The starting design was a nanobody (VHH) directed against the archaeal HTH-type transcriptional regulator BetI.

Target sequence: MPKVLPEYKEEAKKRIIAAGVEVMSEKGYSQTTMEDIAANLGVSKGALYLYFKSKEDLIVESAKNMQSHLSQLRRMQVDASPERSPLDVWIEIMDNFLPFDPKINALYFELVAITERNPEINKISAKNLGEEIEMIEHEIASQQQKGQICTDADPRTIAVAMISIFNGLRLMNVLGVDRNEIRKRWIEMGQIMLGIKD

Starting nanobody: DVQLVESGGGLVQPGGSLRLSCAASGFISIVSLVGWFRQAPGKEREFIGTIFDPFFGQWYAVSEKGRFTISRDNSKNTLYLQMNSLRPEDTAVYYCARVTDEDPKNLKFYWGQGTLVTVSS

All structures and outcomes here were computed predictions, and none was measured in a laboratory. Residues are numbered sequentially along each chain, without an antibody numbering scheme.

The nanobody lay against a mostly helical surface. In CDR1, F27 and I30 met the target's N-terminal region, while L33 rested on target H69, Q72 and L73. In CDR2, F52 sat among target M66, H69, L70 and F97. Framework residues F37 and F47 joined V99 and F109 of CDR3 around target M76.

## Step 1: CDR1 and CDR3

The first substitutions were I30G, V99I and F109I. I30 had touched target E10 and K14, V99 target Q72 and M76, and F109 target R75, M76 and A80. Following these changes, the complex showed greatly impaired predicted binding. No reliable pose emerged, so lost nonpolar surface at binder positions 30 and 109 was only a possible cause.

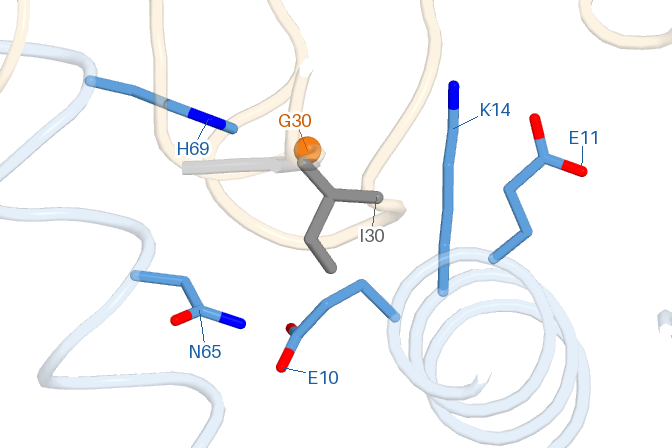
I30G laid onto the earlier pose near target E10, K14 and H69, with the old side chain gray, the new one orange and target residues blue. Each close-up shows one of several predicted models, with close polar atoms joined by dashes; some don't hold up in repeat predictions, and the text doesn't count them.

## Step 2: Around target M76

L33N, G35A and F109W altered the leucine on target H69, Q72 and L73, a glycine grazing target M76, and the ring on target R75, M76 and A80. Under these substitutions, modelled affinity moved sharply downward. The nanobody could not be placed with confidence. A polar replacement for leucine may have weakened the packing, or the added bulk may have crowded it.

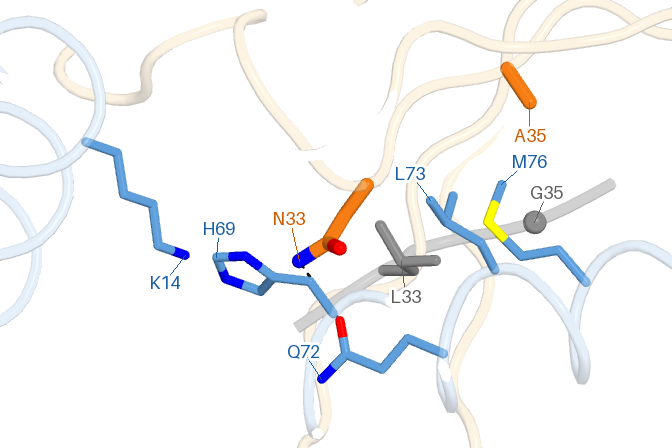
L33N and G35A beside target H69, Q72, L73 and M76.

## Step 3: A charge and a ring

D53G removed a carboxylate paired with target K14, and F55L replaced a ring lying on target M66. It seemed that the pair left predicted affinity far lower. There was no dependable structure to inspect, but glycine would forfeit the salt bridge and might loosen CDR2.

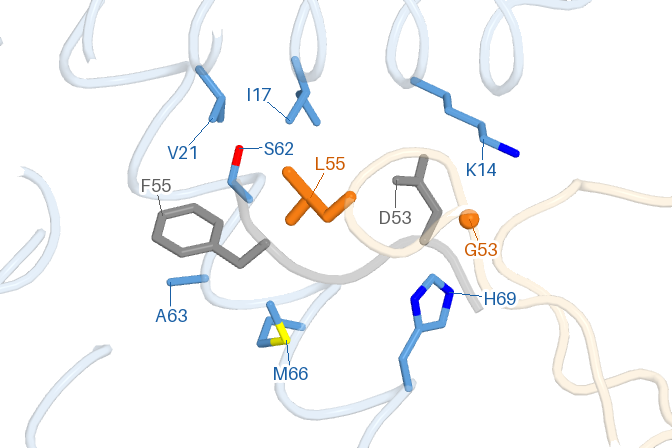
F55L and D53G laid onto the earlier pose near target K14, V21 and M66.

## Step 4: Beside target H69

S32L enlarged a residue that brushed target H69 and Q72, while F52Y added a hydroxyl to the ring among target M66, H69, L70 and F97. Afterward, the complex showed much poorer computed binding. Its arrangement was uncertain. Burying a hydroxyl among largely nonpolar neighbors could be costly, although the leucine could equally have been responsible.

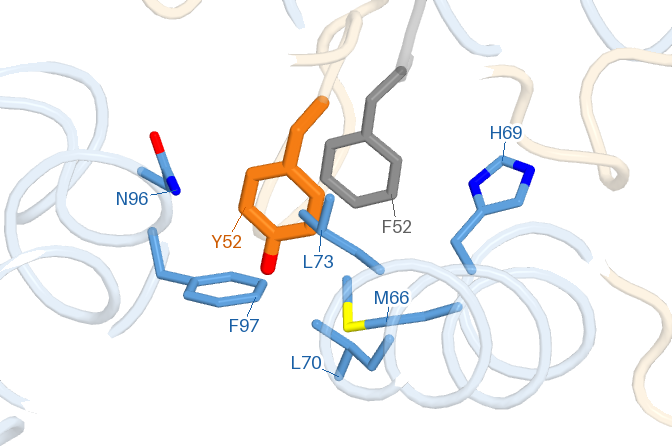
F52Y among target M66, H69, L70 and F97.

## Step 5: A serine and two arginines

I30S came with P104R and K108R. I30 had leaned on target E10 and K14, whereas neither CDR3 residue had a steady partner. Under these substitutions, predicted affinity moved upward, and all three were carried forward in the best design so far.

S30 hydrogen-bonded to the backbone of target E10 and touched target E11 and K14. R104 formed a salt bridge with target E131, despite lying near the positive target K127, and R108 made no lasting contact. Polar side chains plausibly suited these charged edges of the site.

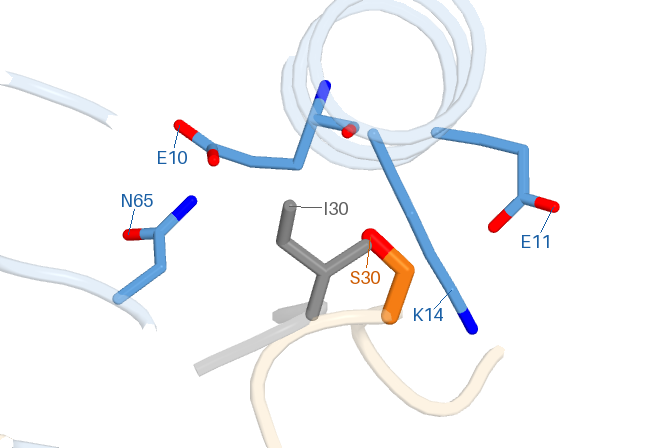
I30S beside target E10, E11 and K14.

## Step 6: Two asparagines and a leucine

V31N, S32N and F52L came next. In the best design so far, V31 touched target N65, S32 grazed target Q72, and F52 lay on target H69, L70 and L73. The trio appeared to leave modelled affinity about where it was and was not kept. N31 retained a backbone hydrogen bond to target Q72, while L52 only skimmed its neighbors and binder F27 left target Y8. The contacts did not explain why these losses were tolerated.

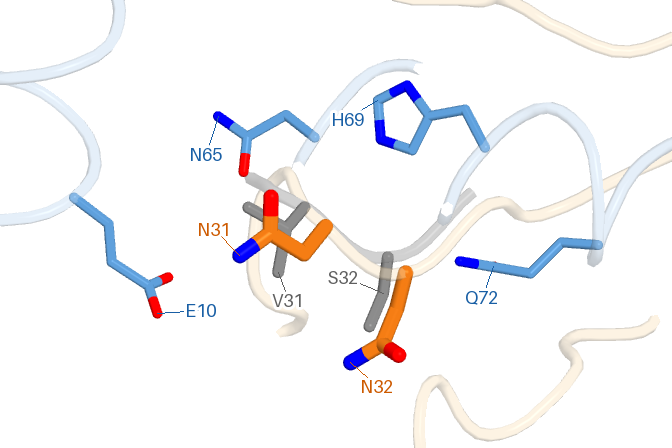
V31N and S32N near target N65, H69 and Q72.

## Step 7: Charged side chains

D53N, D101S and R104K changed an aspartate now resting on target H69, another just reaching target S68, and the arginine paired with target E131. Following these substitutions, predicted binding was severely impaired. No trustworthy pose was found. Removing two negative charges may have been unfavorable near the target's lysines.

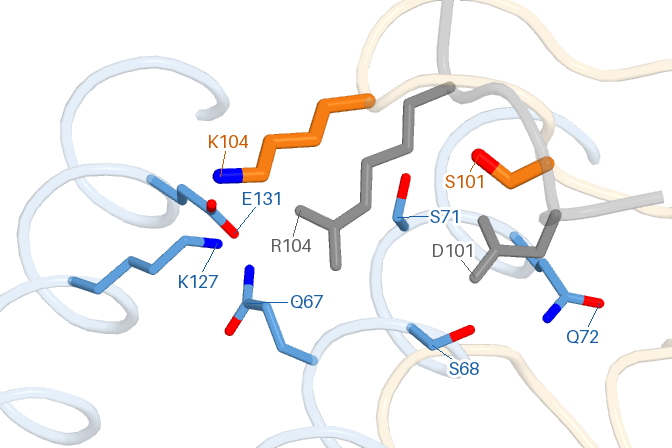
R104K and D101S laid onto the earlier pose near target S68, K127 and E131.

## Step 8: Positions 52 and 104

F52L and R104K were combined, replacing the ring on target H69, L70 and L73 and the partner of target E131. With this pair, computed affinity moved downward. K104 kept the salt bridge, but L52 rested on target F97 in place of the ring's former partners. Reduced contact with the helix bearing target H69 was a plausible cause, though lysine may also have been an imperfect stand-in for arginine.

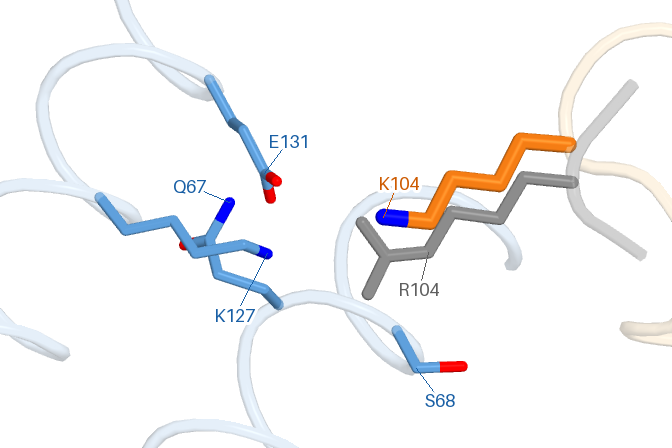
R104K near target S68, K127 and E131.

## Step 9: Two aromatic positions

W59V and F109Y changed the tryptophan on target N96 and the phenylalanine on target R75 and M76. Together they seemed to leave expected affinity much lower. V59 touched target L73 and N96, while Y109 kept target M76 and hydrogen-bonded to target D79 but lost target R75. Backbone hydrogen bonds from binder V31 to target H69 and binder F47 to target S81 also disappeared, suggesting a disturbance beyond the substituted sites.

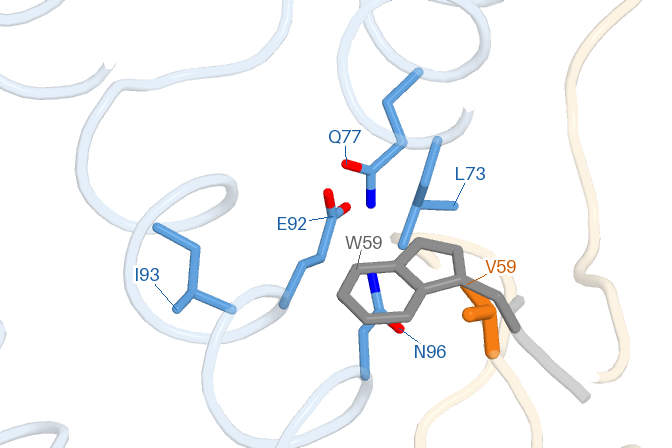
W59V beside target L73, E92 and N96.

## Step 10: CDR1 serines and W59

S29F and S30Y put rings in place of serines near target E10, one grazing it and the other bonded to its backbone. W59H shrank the side chain on target N96. Following these changes, the complex showed far weaker modelled binding. It had no well-defined pose. The CDR1 rings may have been too bulky, or histidine too small to replace tryptophan.

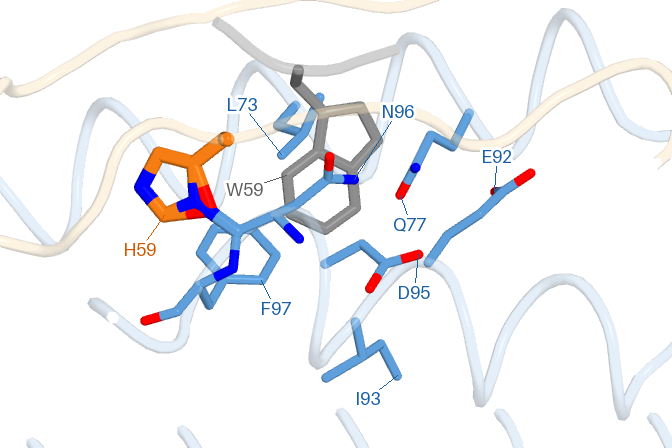
W59H near target L73, E92, I93 and N96.

## Step 11: Positions 27, 30 and 50

F27N, S30H and T50I replaced the ring on target Y8, the serine bonded to target E10, and a threonine lightly touching target L73 and M76. Under this set, predicted affinity fell steeply. With the placement unresolved, lost aromatic packing could not be distinguished from crowding by the larger side chains.

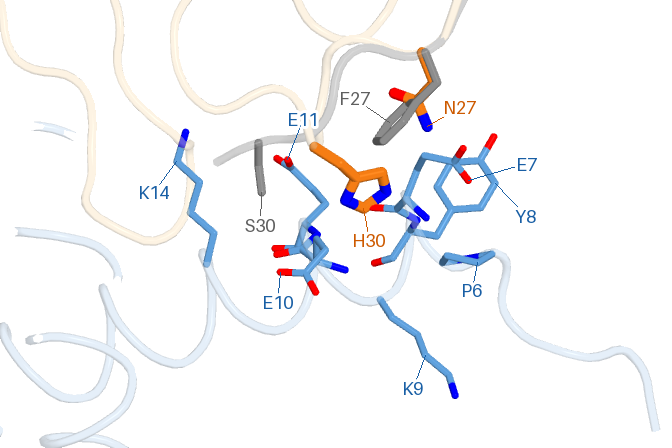
S30H and F27N laid onto the earlier pose near target Y8, E10, E11 and K14.

## Step 12: Three phenylalanines

F52L, F56Y and F109L altered the ring on target H69, L70 and L73, the one on target M66, and the one on target R75 and M76. They appeared to leave computed affinity essentially unchanged and were not adopted. L52 and Y56 both reached target F97, L109 held its predecessor's partners and added target D79, and binder F55 gained target I104. These gains may have offset losses elsewhere, including contacts with target Y8 and S81.

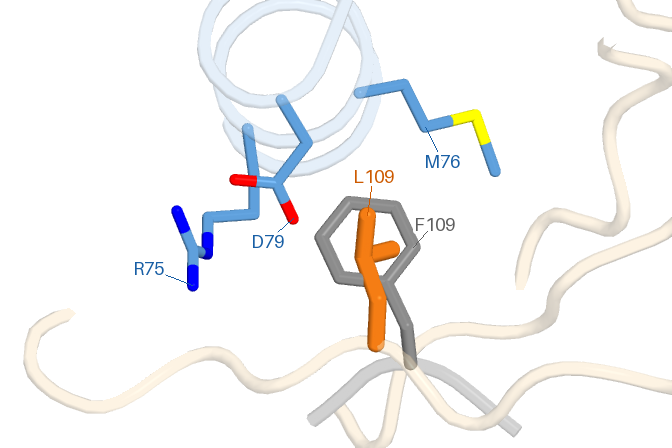
F109L beside target R75, M76 and D79.

## Step 13: One change in each loop

V34F, F52L and D101Q were made together. V34 had only brushed target M76 and D101 target S68, while F52 covered target H69, L70 and L73. After these substitutions, predicted binding was greatly impaired. No convincing pose remained. Since F52L had been tolerated in some combinations, the bulky F34 or the loss of D101 probably contributed.

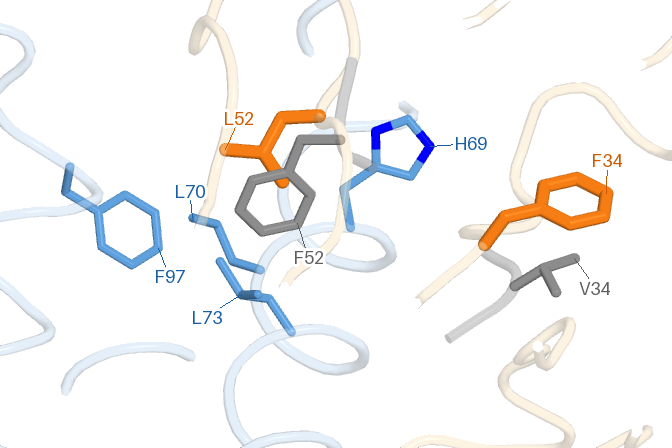
F52L and V34F with target H69, L70, L73 and F97.

## Step 14: Positions 30 and 52

S30G removed the side chain bonded to target E10, and F52L again replaced the ring on target H69, L70 and L73. Under the pair, modelled affinity moved downward. G30 made only a backbone hydrogen bond to target H69, L52 touched target L73 and F97, and binder N74 lost its hydrogen bond to target E11. New packing by binder F27, F55 and W59 apparently did not compensate.

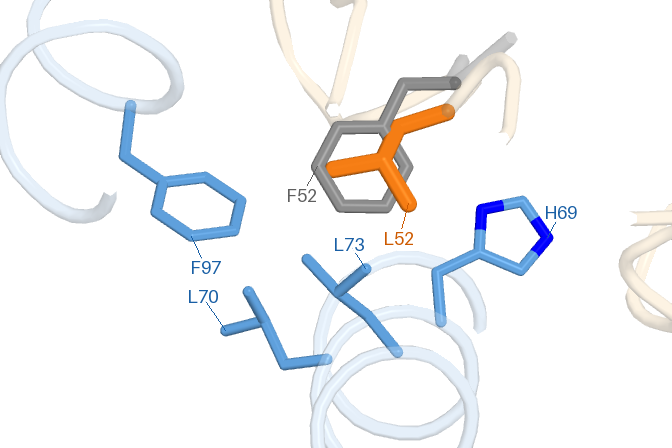
F52L among target H69, L70, L73 and F97.

## Step 15: Positions 30 and 104

S30I and R104P restored the starting residues at the positions bonded to target E10 and E131. This seemed to leave predicted affinity lower. I30 touched target K14 and made a backbone hydrogen bond to target H69, while P104 had no stable partner. Because binder R108 remained, the gain in step 5 probably owed something to S30, R104 or both.

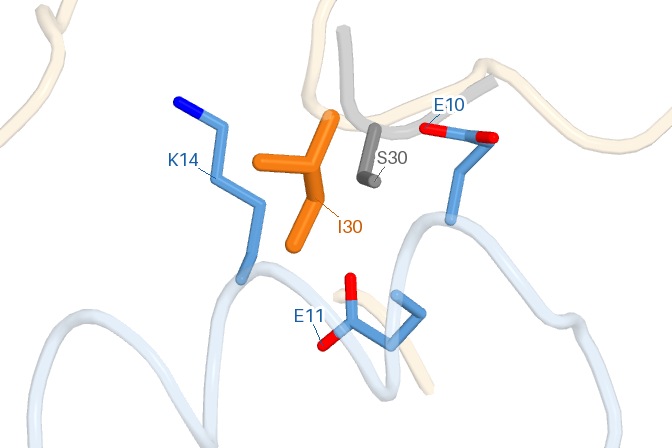
S30I beside target E10, E11 and K14.

## Step 16: Positions 30, 52 and 104

S30G, F52L and R104K together changed the serine at target E10, the ring on target H69, L70 and L73, and the arginine at target E131. Following all three, the complex showed much weaker computed binding. The nanobody shifted, G30 made only glancing contacts, K104 had no steady partner, and binder L33 lost target L73. The drop exceeded that of step 14, which lacked only R104K, suggesting that arginine helped hold this variant in place.

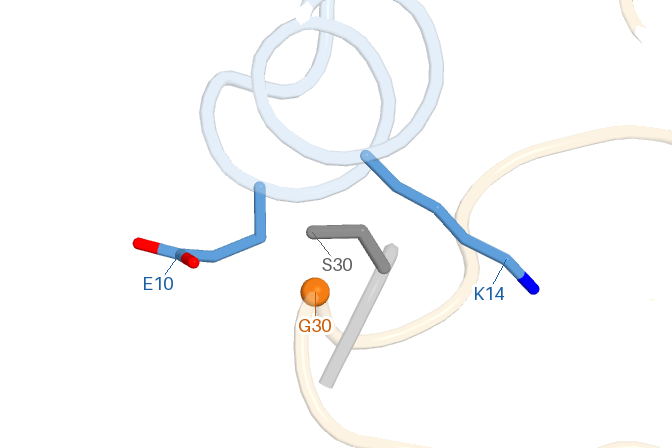
S30G near target E10 and K14, with the old binder laid onto the new pose.

## Step 17: Positions 31 and 58

V31N was paired with Q58A. V31 had touched target N65 and made backbone hydrogen bonds to target H69 and Q72, while Q58 scarcely reached target N96. Under these substitutions, predicted affinity moved upward, and both were kept.

N31 retained only the bond to target Q72, and A58 remained marginal. New hydrogen bonds appeared nearby, from binder S29 to target E10 and binder W59 to target E92, although binder N74 lost its bond to target E11. The benefit may have come indirectly, from the loops settling differently, and neither substitution could be credited alone.

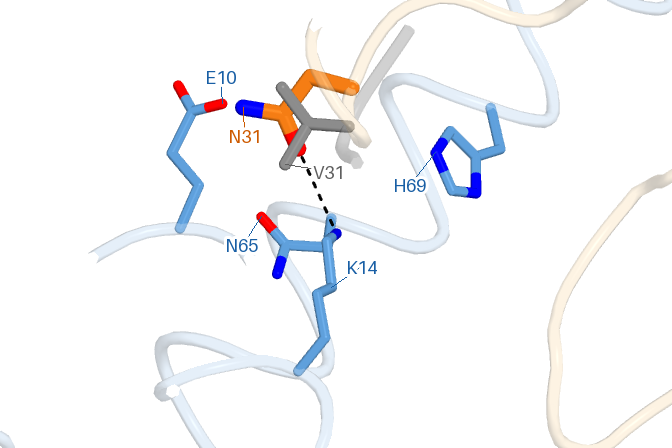
V31N near target E10, K14, N65 and H69.

## The final design

The best design overall came from step 17 and carried I30S, V31N, Q58A, P104R and K108R. Its predicted binding was far better than that of the start, with moderate confidence in the modelled interface.

Final nanobody: DVQLVESGGGLVQPGGSLRLSCAASGFISSNSLVGWFRQAPGKEREFIGTIFDPFFGAWYAVSEKGRFTISRDNSKNTLYLQMNSLRPEDTAVYYCARVTDEDRKNLRFYWGQGTLVTVSS

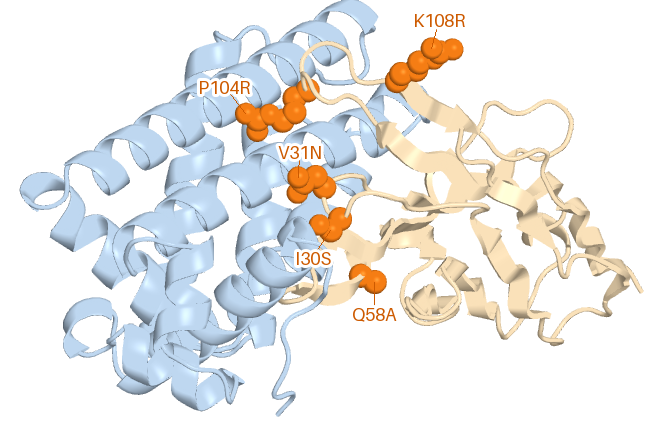
The whole final complex, with the target pale blue, the binder pale orange and side chains that differ from the start as orange spheres.

The predictions favored a broad hydrophobic center. Binder L33 and F52 covered target H69 and L73, while binder F37, F47, V99 and F109 surrounded target M76. Binder W59 spanned target L73, I93, N96 and F97 and hydrogen-bonded to target E92. Phenylalanine was the best-supported choice at binder position 52, where leucine variants at most broke even.

At the charged edges, the predictions favored small polar residues at binder positions 29 and 30 and arginine at 104, along with the N31 and A58 pair. Individual bonds were less consistent than these preferences: in the final model, R104 rested on target S68 without its earlier salt bridge.

The combinations to avoid were those that put glycine or a ring at binder position 30, made 33 polar, enlarged 34 or 35, added a hydroxyl at 52, removed the aspartate at 53 or shrank 59. Each of these changes was tried alongside others, so the predictions argued against the combinations more firmly than against any single substitution.